The starting design is a 113-residue nanobody (VHH) against a SpoIIAA-like protein from Sediminitomix flava. Residues are numbered sequentially along each chain, not by an antibody scheme. All structures here are computed, as is every verdict on whether an edit strengthens, weakens or preserves binding.

Target: MMSETMEVLKNKYCSLFHNKETETLDCIWNSQSYYMPEDEFKRFLLQVVDISTQEDANYIFCDNREFLFTMDDHFHQWHDINVAIPLSQNMRKMAFVQSPDFFTQVSVEQIFEEDHGKNMPVRHFEDSEEAKAWLLQN

Starting design: DVQLVESGGGLVQPGGSLRLSCAASESISGWSPMAWYRQGPGEQRELVAVITNDGRKGYADSVKGRFTISRDNAKNMVYLLMSNLRPEDTAVYYCNRFYRGPWGQGTQVTVSS

Folding the sequences together gives this model.
């Protein structure tokens, strides 16, 4: 356990932790995400935006190894406006550990490569240690 | 302003093969993922296959081992080679940028004896 890491949000599908020393939010998904209603996902993402602003968090680490939520074409538009743009105001880097579901992983990659999210440094990793190392370097 | 035109559908017997084509009105070399979807009678449109610009491919479980997606960026074409077709593959097939509109008219595939 990292010192000064606090769980700031938890629901049936994920936990969000904040480390004030590194200014990092860790989002850890579990396999219940397969059953997650879209409105629950939207609500969670809006809370991440709010928390990132309130806590001046500059980095997000997202562990998608158990993330299985299926995104549709209308979700991308909503996400760009309500999540990607607001996050870009405060985030310096985001690191993702890849989902094992190919369609899920491609959709996650696409969200930040097109439209308003394309200038935010985002990287995808197979290994969580590499993701953390990149996220926290300098 | 982007048009995608699907073709190559038709009536085929179970176990048969078809190759679907998707012609894009603009260069697709700058687009990362292209996808095929299908919609059966009274059903929601479902994702069938995805191909990224760097050549990674993924398939719905129902078609793995039978369908192959490919792209030819020089010709602005995306293809779906369908083998060992089954009656449950009957649908209108659409190509699109992954998670983007607009949609074309699609091409009908009917698998029937």

The binder sits against a helical stretch of the target. Its Leu47 and Val50 cover the target's Phe103, with Val50 also reaching Phe102, while Pro33 in CDR1 rests on target Val106 and Gln110. In CDR3, Phe98 lies across target Phe103, Val106 and Ser107, and Tyr99 reaches the loop around target Met71. Binder arginines form salt bridges to the target: Arg56 to Glu109, Arg97 to Glu114, and Arg100 to Glu114 and Asp115.

Each mutant is built on, and compared with, the best design so far, called the parent.

## Mutant 1

With Tyr59 to Leu in CDR2, we'd expect binding on par with the parent's. Both side chains only graze target Phe103, so there seems little to lose here, although binder Phe98 picks up target Gln110. Tyr59 stays.

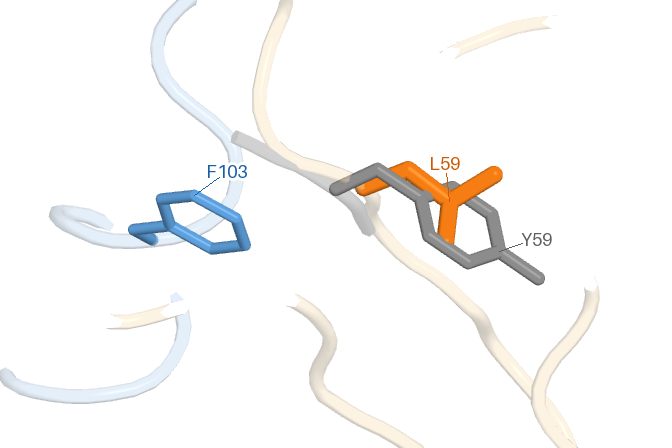
Tyr59 to Leu beside target Phe103, with the old side chain gray, the new one orange and target residues blue. Dashes in these pictures mark polar contacts in a single prediction; the discussion ignores those that don't recur across predictions.

## Mutant 2

Thr52 to Phe, also in CDR2, severely impairs predicted binding. The threonine sits just within reach of target Phe102 and Val106, and the mutant has no reliable pose. A bulky ring may not fit that space. Thr52 stays.

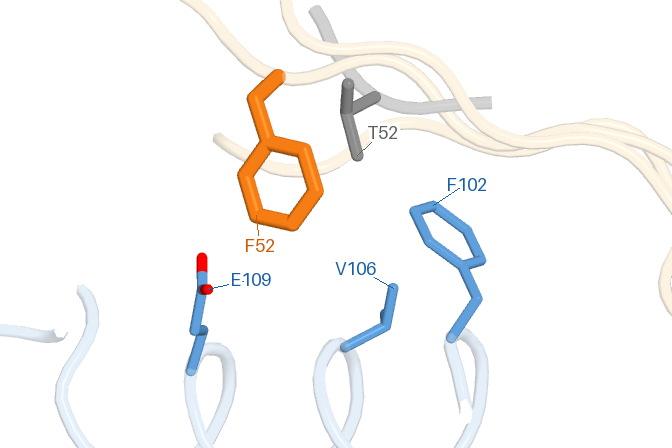
Thr52 to Phe with target Phe102, Val106 and Glu109.

## Mutant 3

With Arg56 to Ile in CDR2 and Tyr99 to Leu in CDR3, affinity probably sinks far below the parent's. Isoleucine cannot replace the arginine's salt bridge to target Glu109, and leucine removes a ring that lay against target Met71, Asp72, His76 and Ser107. No dependable pose emerges, and this mutant cannot apportion blame. Neither edit is kept.

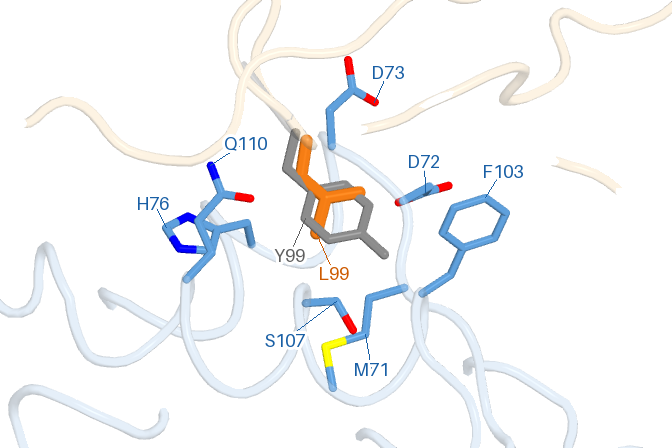
Tyr99 to Leu with target Met71, Asp72, His76 and Ser107.

## Mutant 4

With Pro33 to Leu and Tyr99 to Lys, the modelled bond with the target is weaker than in the parent. Leu33 still contacts target Val106 and Gln110. Lys99 keeps the hydrogen bond to target Met71's backbone but gives up His76 and Ser107. That loss may contribute, though neither edit is isolated. Both are dropped.

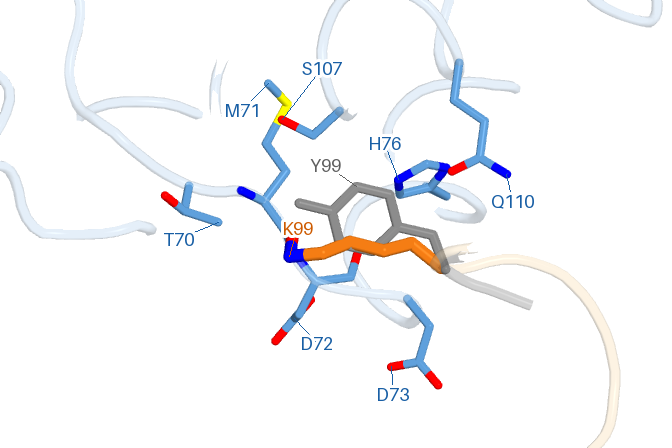
Tyr99 to Lys with target Met71, Asp72, His76 and Ser107.

## Mutant 5

Against the parent, Pro33 to Ala likely wins on binding. Alanine makes less contact with target Val106 and Gln110, but its neighbor Ser32 now hydrogen-bonds to target Glu113 through both backbone and side chain. Removing proline's constraint plausibly lets CDR1 settle better. This mutant becomes the parent.

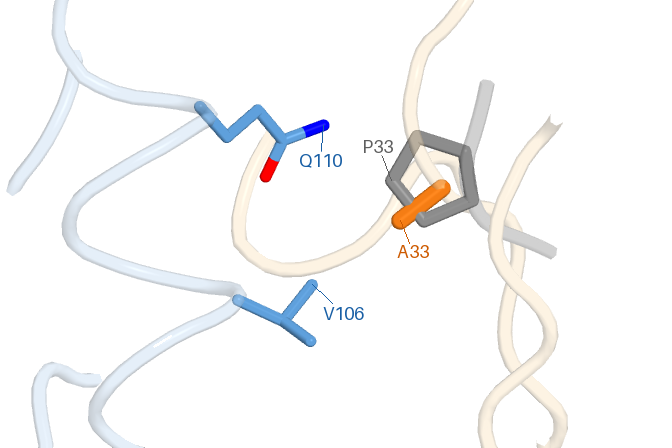
Pro33 to Ala with target Val106 and Gln110.

## Mutant 6

For Arg100 to Tyr in CDR3, we'd expect essentially unchanged binding. In this parent, the arginine lies against target His76 and Glu114 and pairs with Asp80, whereas tyrosine merely brushes Asp73. Binder Arg97 also loses a salt bridge to target Glu113, while new hydrogen bonds from binder Ser32 to target Glu114 may compensate. Arg100 stays.

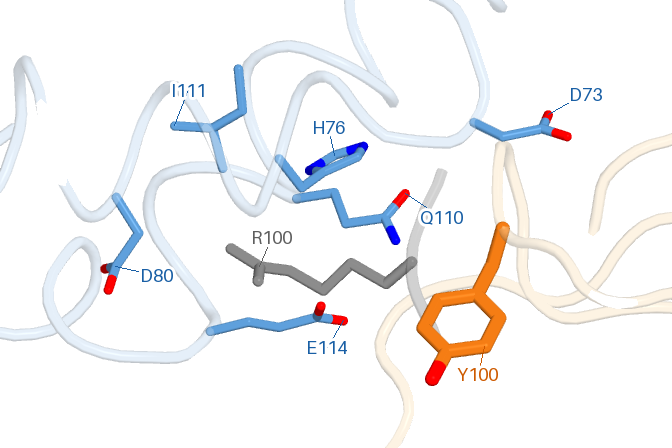
Arg100 to Tyr with target Asp73, His76, Asp80 and Glu114.

## Mutant 7

Thr52 to Ser with Arg97 to Lys leaves predicted binding badly impaired. Serine lacks the methyl group of threonine and loses its contact with target Val106. Lysine keeps the positive charge but not the salt bridges to target Glu113 and Glu114, perhaps for want of arginine's reach and broad hydrogen-bonding head. Either conservative edit could be responsible, and neither is kept.

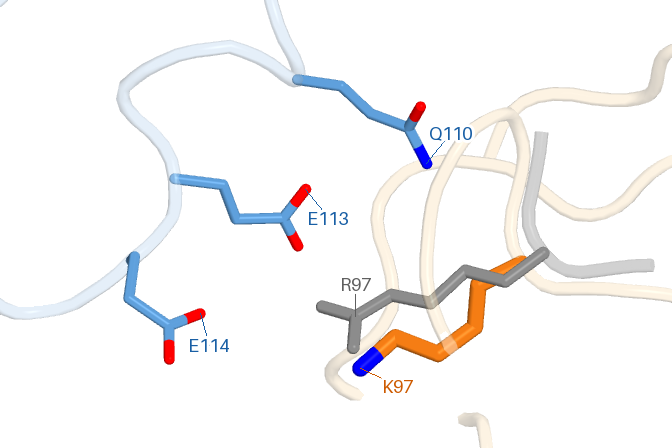
Arg97 to Lys with target Gln110, Glu113 and Glu114.

## Mutant 8

With Tyr99 to His, affinity probably stays level with the parent's. The smaller ring keeps the hydrogen bond to target Met71's backbone and the packing on Met71 and Asp72, trading Asp73 and Ser107 for His76. The exchange appears even, and Tyr99 stays.

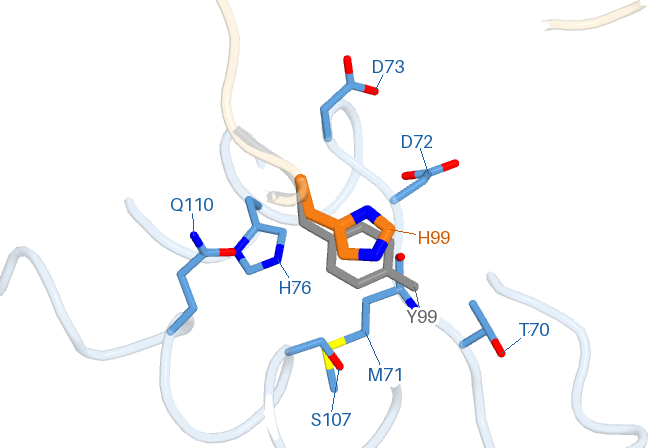
Tyr99 to His with target Met71, Asp72, Asp73, His76 and Ser107.

## Mutant 9

With Tyr99 to Asn, the computed bond with the target is about as strong as in the parent. Asparagine packs less widely, but retains the hydrogen bond to target Met71's backbone and adds one to Ser107. A ring seems unnecessary here. The parent is unchanged.

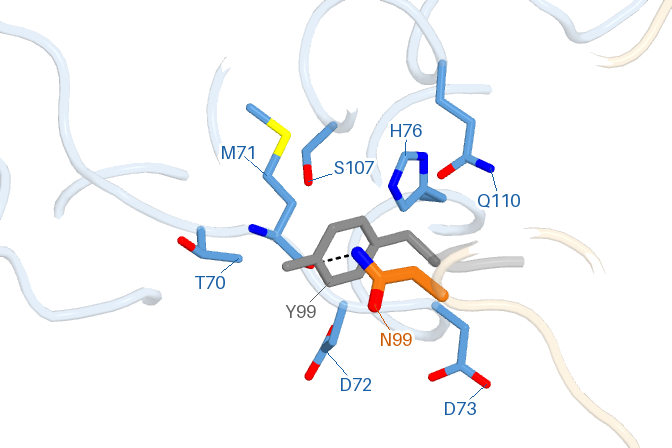
Tyr99 to Asn with target Met71, Asp72 and Ser107.

## Mutant 10

Against the parent, Arg56 to Gly likely loses heavily on binding. Arginine both lies along target Phe102 and pairs with Glu109, while glycine loses the salt bridge and nearly all the packing. This lone edit suggests that losing Arg56 could also account for mutant 3. Arg56 stays.

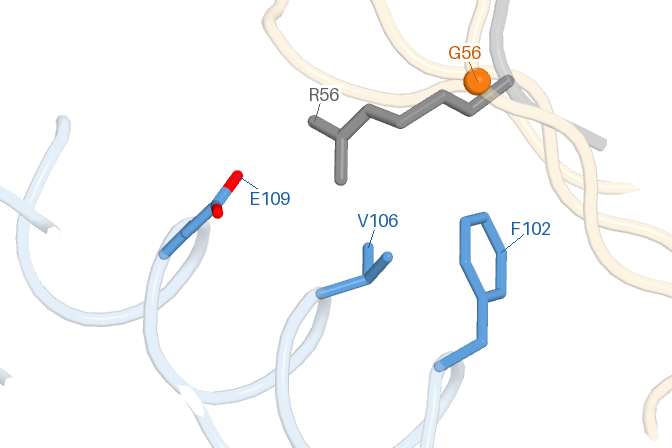
Arg56 to Gly with target Phe102 and Glu109.

## Mutant 11

For Tyr99 to Leu, now on its own, we'd expect stronger binding than the parent's. Leucine keeps the packing on target Met71 and Ser107 but sheds the hydrogen bond to Met71 and the contacts with Asp72 and Asp73. It may fit the space more comfortably, though the contacts alone don't explain the gain. This mutant becomes the parent.

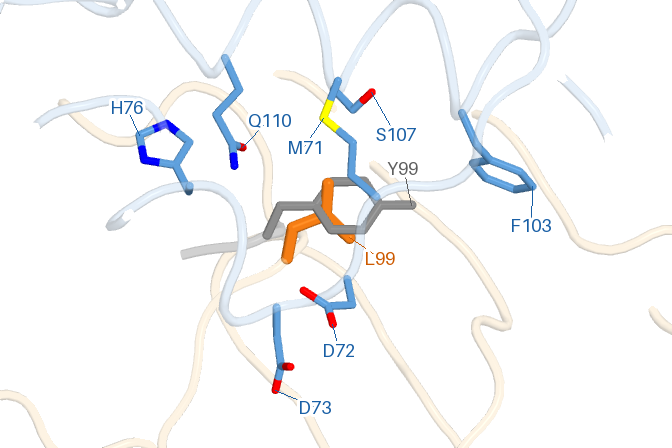
Tyr99 to Leu with target Met71, Asp72, Asp73 and Ser107.

## Mutant 12

Ala33 to Leu leaves predicted binding about the same. Leucine packs against target Val106, Glu109 and Gln110, but binder Thr52 loses target Val106 and binder Phe98 loses target Phe103. The tie suggests that alanine's earlier gain came from removing proline more than from being small. Ala33 stays.

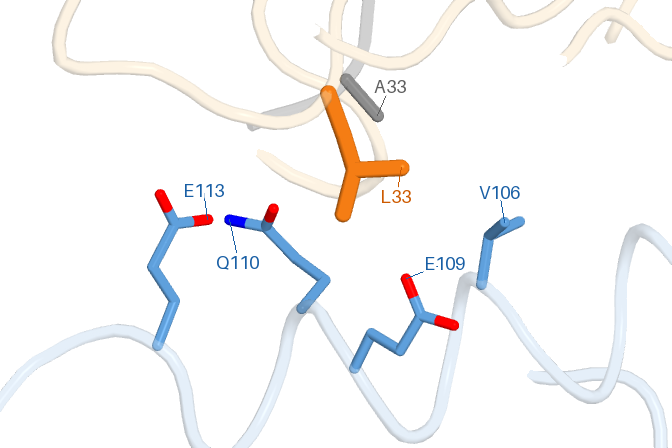
Ala33 to Leu with target Val106, Glu109 and Gln110.

## Mutant 13

With Tyr59 to Val and Leu99 to Glu, affinity probably stays near the parent's. Position 59 again only skims target Phe103. Glu99 keeps the packing on target Met71 and Ser107 and adds hydrogen bonds to His76, Ser107 and the loop's backbone. The cost of taking a charge out of water may offset these. Neither edit is kept.

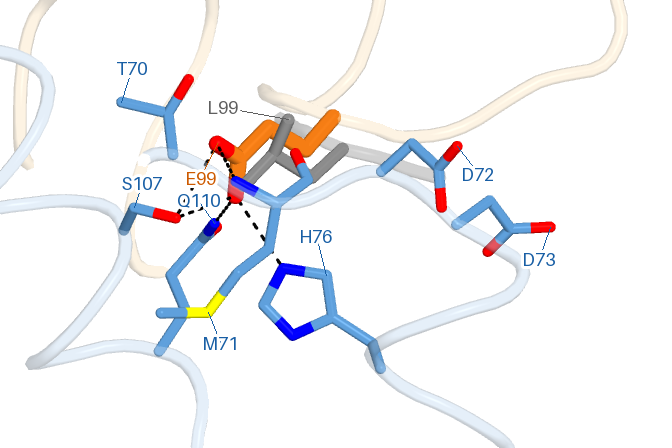
Leu99 to Glu with target Met71, Asp73, His76 and Ser107.

## Mutant 14

With Phe98 to Ser and Arg100 to His, the modelled bond with the target is much weaker than in the parent. Ser98 hydrogen-bonds to target Gln110 but abandons the ring's packing on Phe103, Val106 and Ser107. His100 still contacts target His76 and gains Glu114. Losing the phenylalanine is the likelier cause, though it is not tested alone. Both edits are dropped.

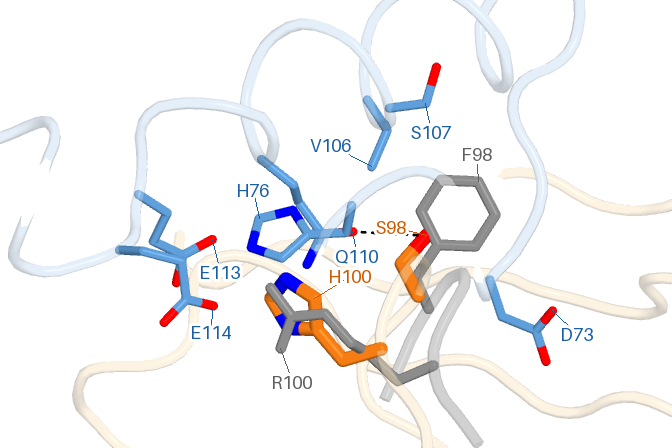
Phe98 to Ser and Arg100 to His with target His76, Val106, Ser107, Gln110 and Glu114.

## Mutant 15

Against the parent, Ser32 to Asn with Arg100 to Tyr likely wins on binding. Asn32 packs against target Glu113 in place of serine's hydrogen bonds. Tyr100 preserves arginine's contacts with target His76 and adds a hydrogen bond to Glu114. Elsewhere, binder Ala33's backbone bonds to target Gln110, and framework Arg45 pairs with target Asp73. Tyr100 only tied on an earlier parent, so the gain may depend on Asn32, Leu99 or the combination. Both edits are carried forward.

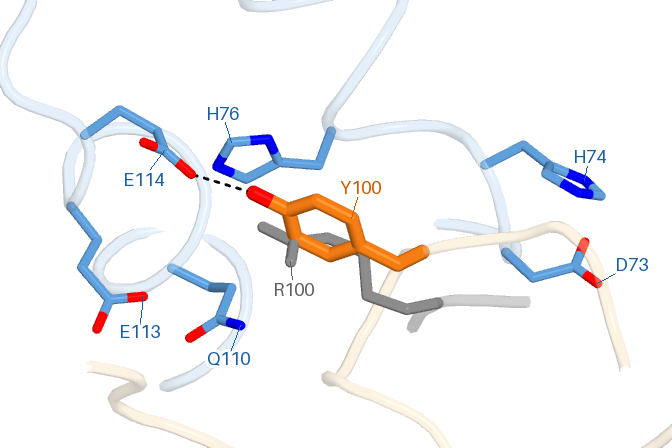
Arg100 to Tyr with target Asp73, His76 and Glu114.

## Mutant 16

For Gly30 to Ser in CDR1 with Gly101 to Ile in CDR3, we'd expect binding on par with the parent's. Position 30 makes no lasting target contact either way. Ile101 gains packing on target His74, possibly offset as binder Arg97 and Tyr100 lose their bonds to target Glu114 and Asn32 leaves target Glu113. Neither edit is kept.

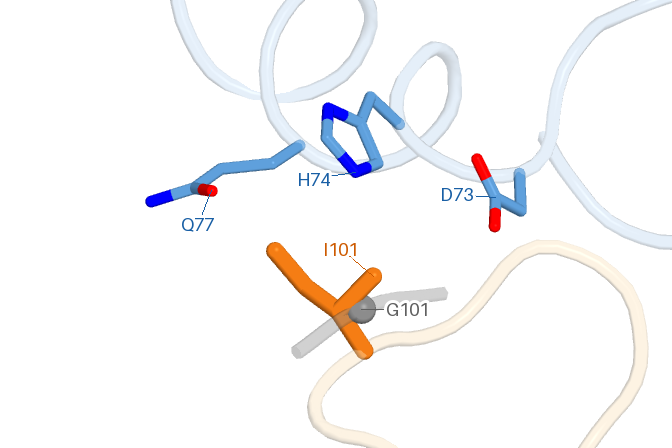
Gly101 to Ile with target Asp73, His74 and Gln77.

## What the target wants

The best design is mutant 15, carrying Ser32 to Asn, Pro33 to Ala, Tyr99 to Leu and Arg100 to Tyr. It is predicted to bind far better than the starting design, with a confidently modelled interface.

Final design: DVQLVESGGGLVQPGGSLRLSCAASESISGWNAMAWYRQGPGEQRELVAVITNDGRKGYADSVKGRFTISRDNAKNMVYLLMSNLRPEDTAVYYCNRFLYGPWGQGTQVTVSS

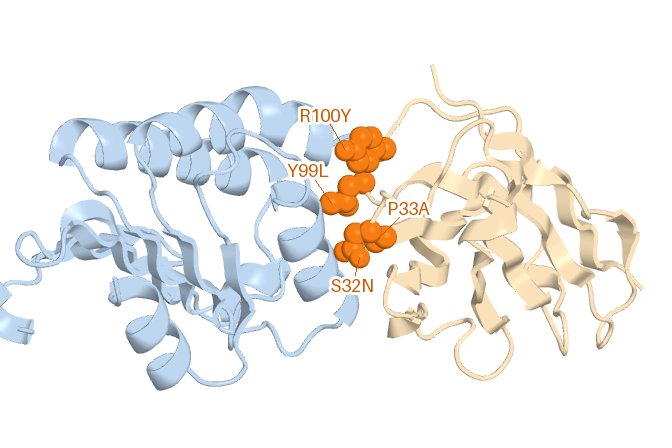
The whole final complex, with the target pale blue, the binder pale orange and the side chains that differ from the start as orange spheres.

The predictions favor nonpolar cover for the target's Phe102, Phe103 and Val106, supplied by binder Leu47, Val50, Thr52 and Phe98, with arginines addressing the nearby acids. Arg56, which meets both target Phe102 and Glu109, has the clearest support. Arg97, paired with target Glu114, and the ring of Phe98 also look worth keeping, although each was replaced only alongside another edit. Framework Arg45 and Trp103 meet target Asp73 but were never varied.

Around that core, the models prefer alanine or leucine to proline at binder position 33. Position 99, facing target Met71 and Ser107, accepts varied chemistry, with leucine outperforming tyrosine and glutamate matching leucine in a paired edit. Tyr100, bonded to target His76 and Glu114, is favored in the company of Asn32 and Leu99. Positions 30, 59 and 101 offer no predicted gain in the forms tried.

The predictions argue against a bulky ring at binder position 52, against removing Arg56, and, less certainly, against trimming Thr52, Arg97 or Phe98. Extra contacts alone are a poor guide here, since several mutants gain them with no improvement in predicted binding.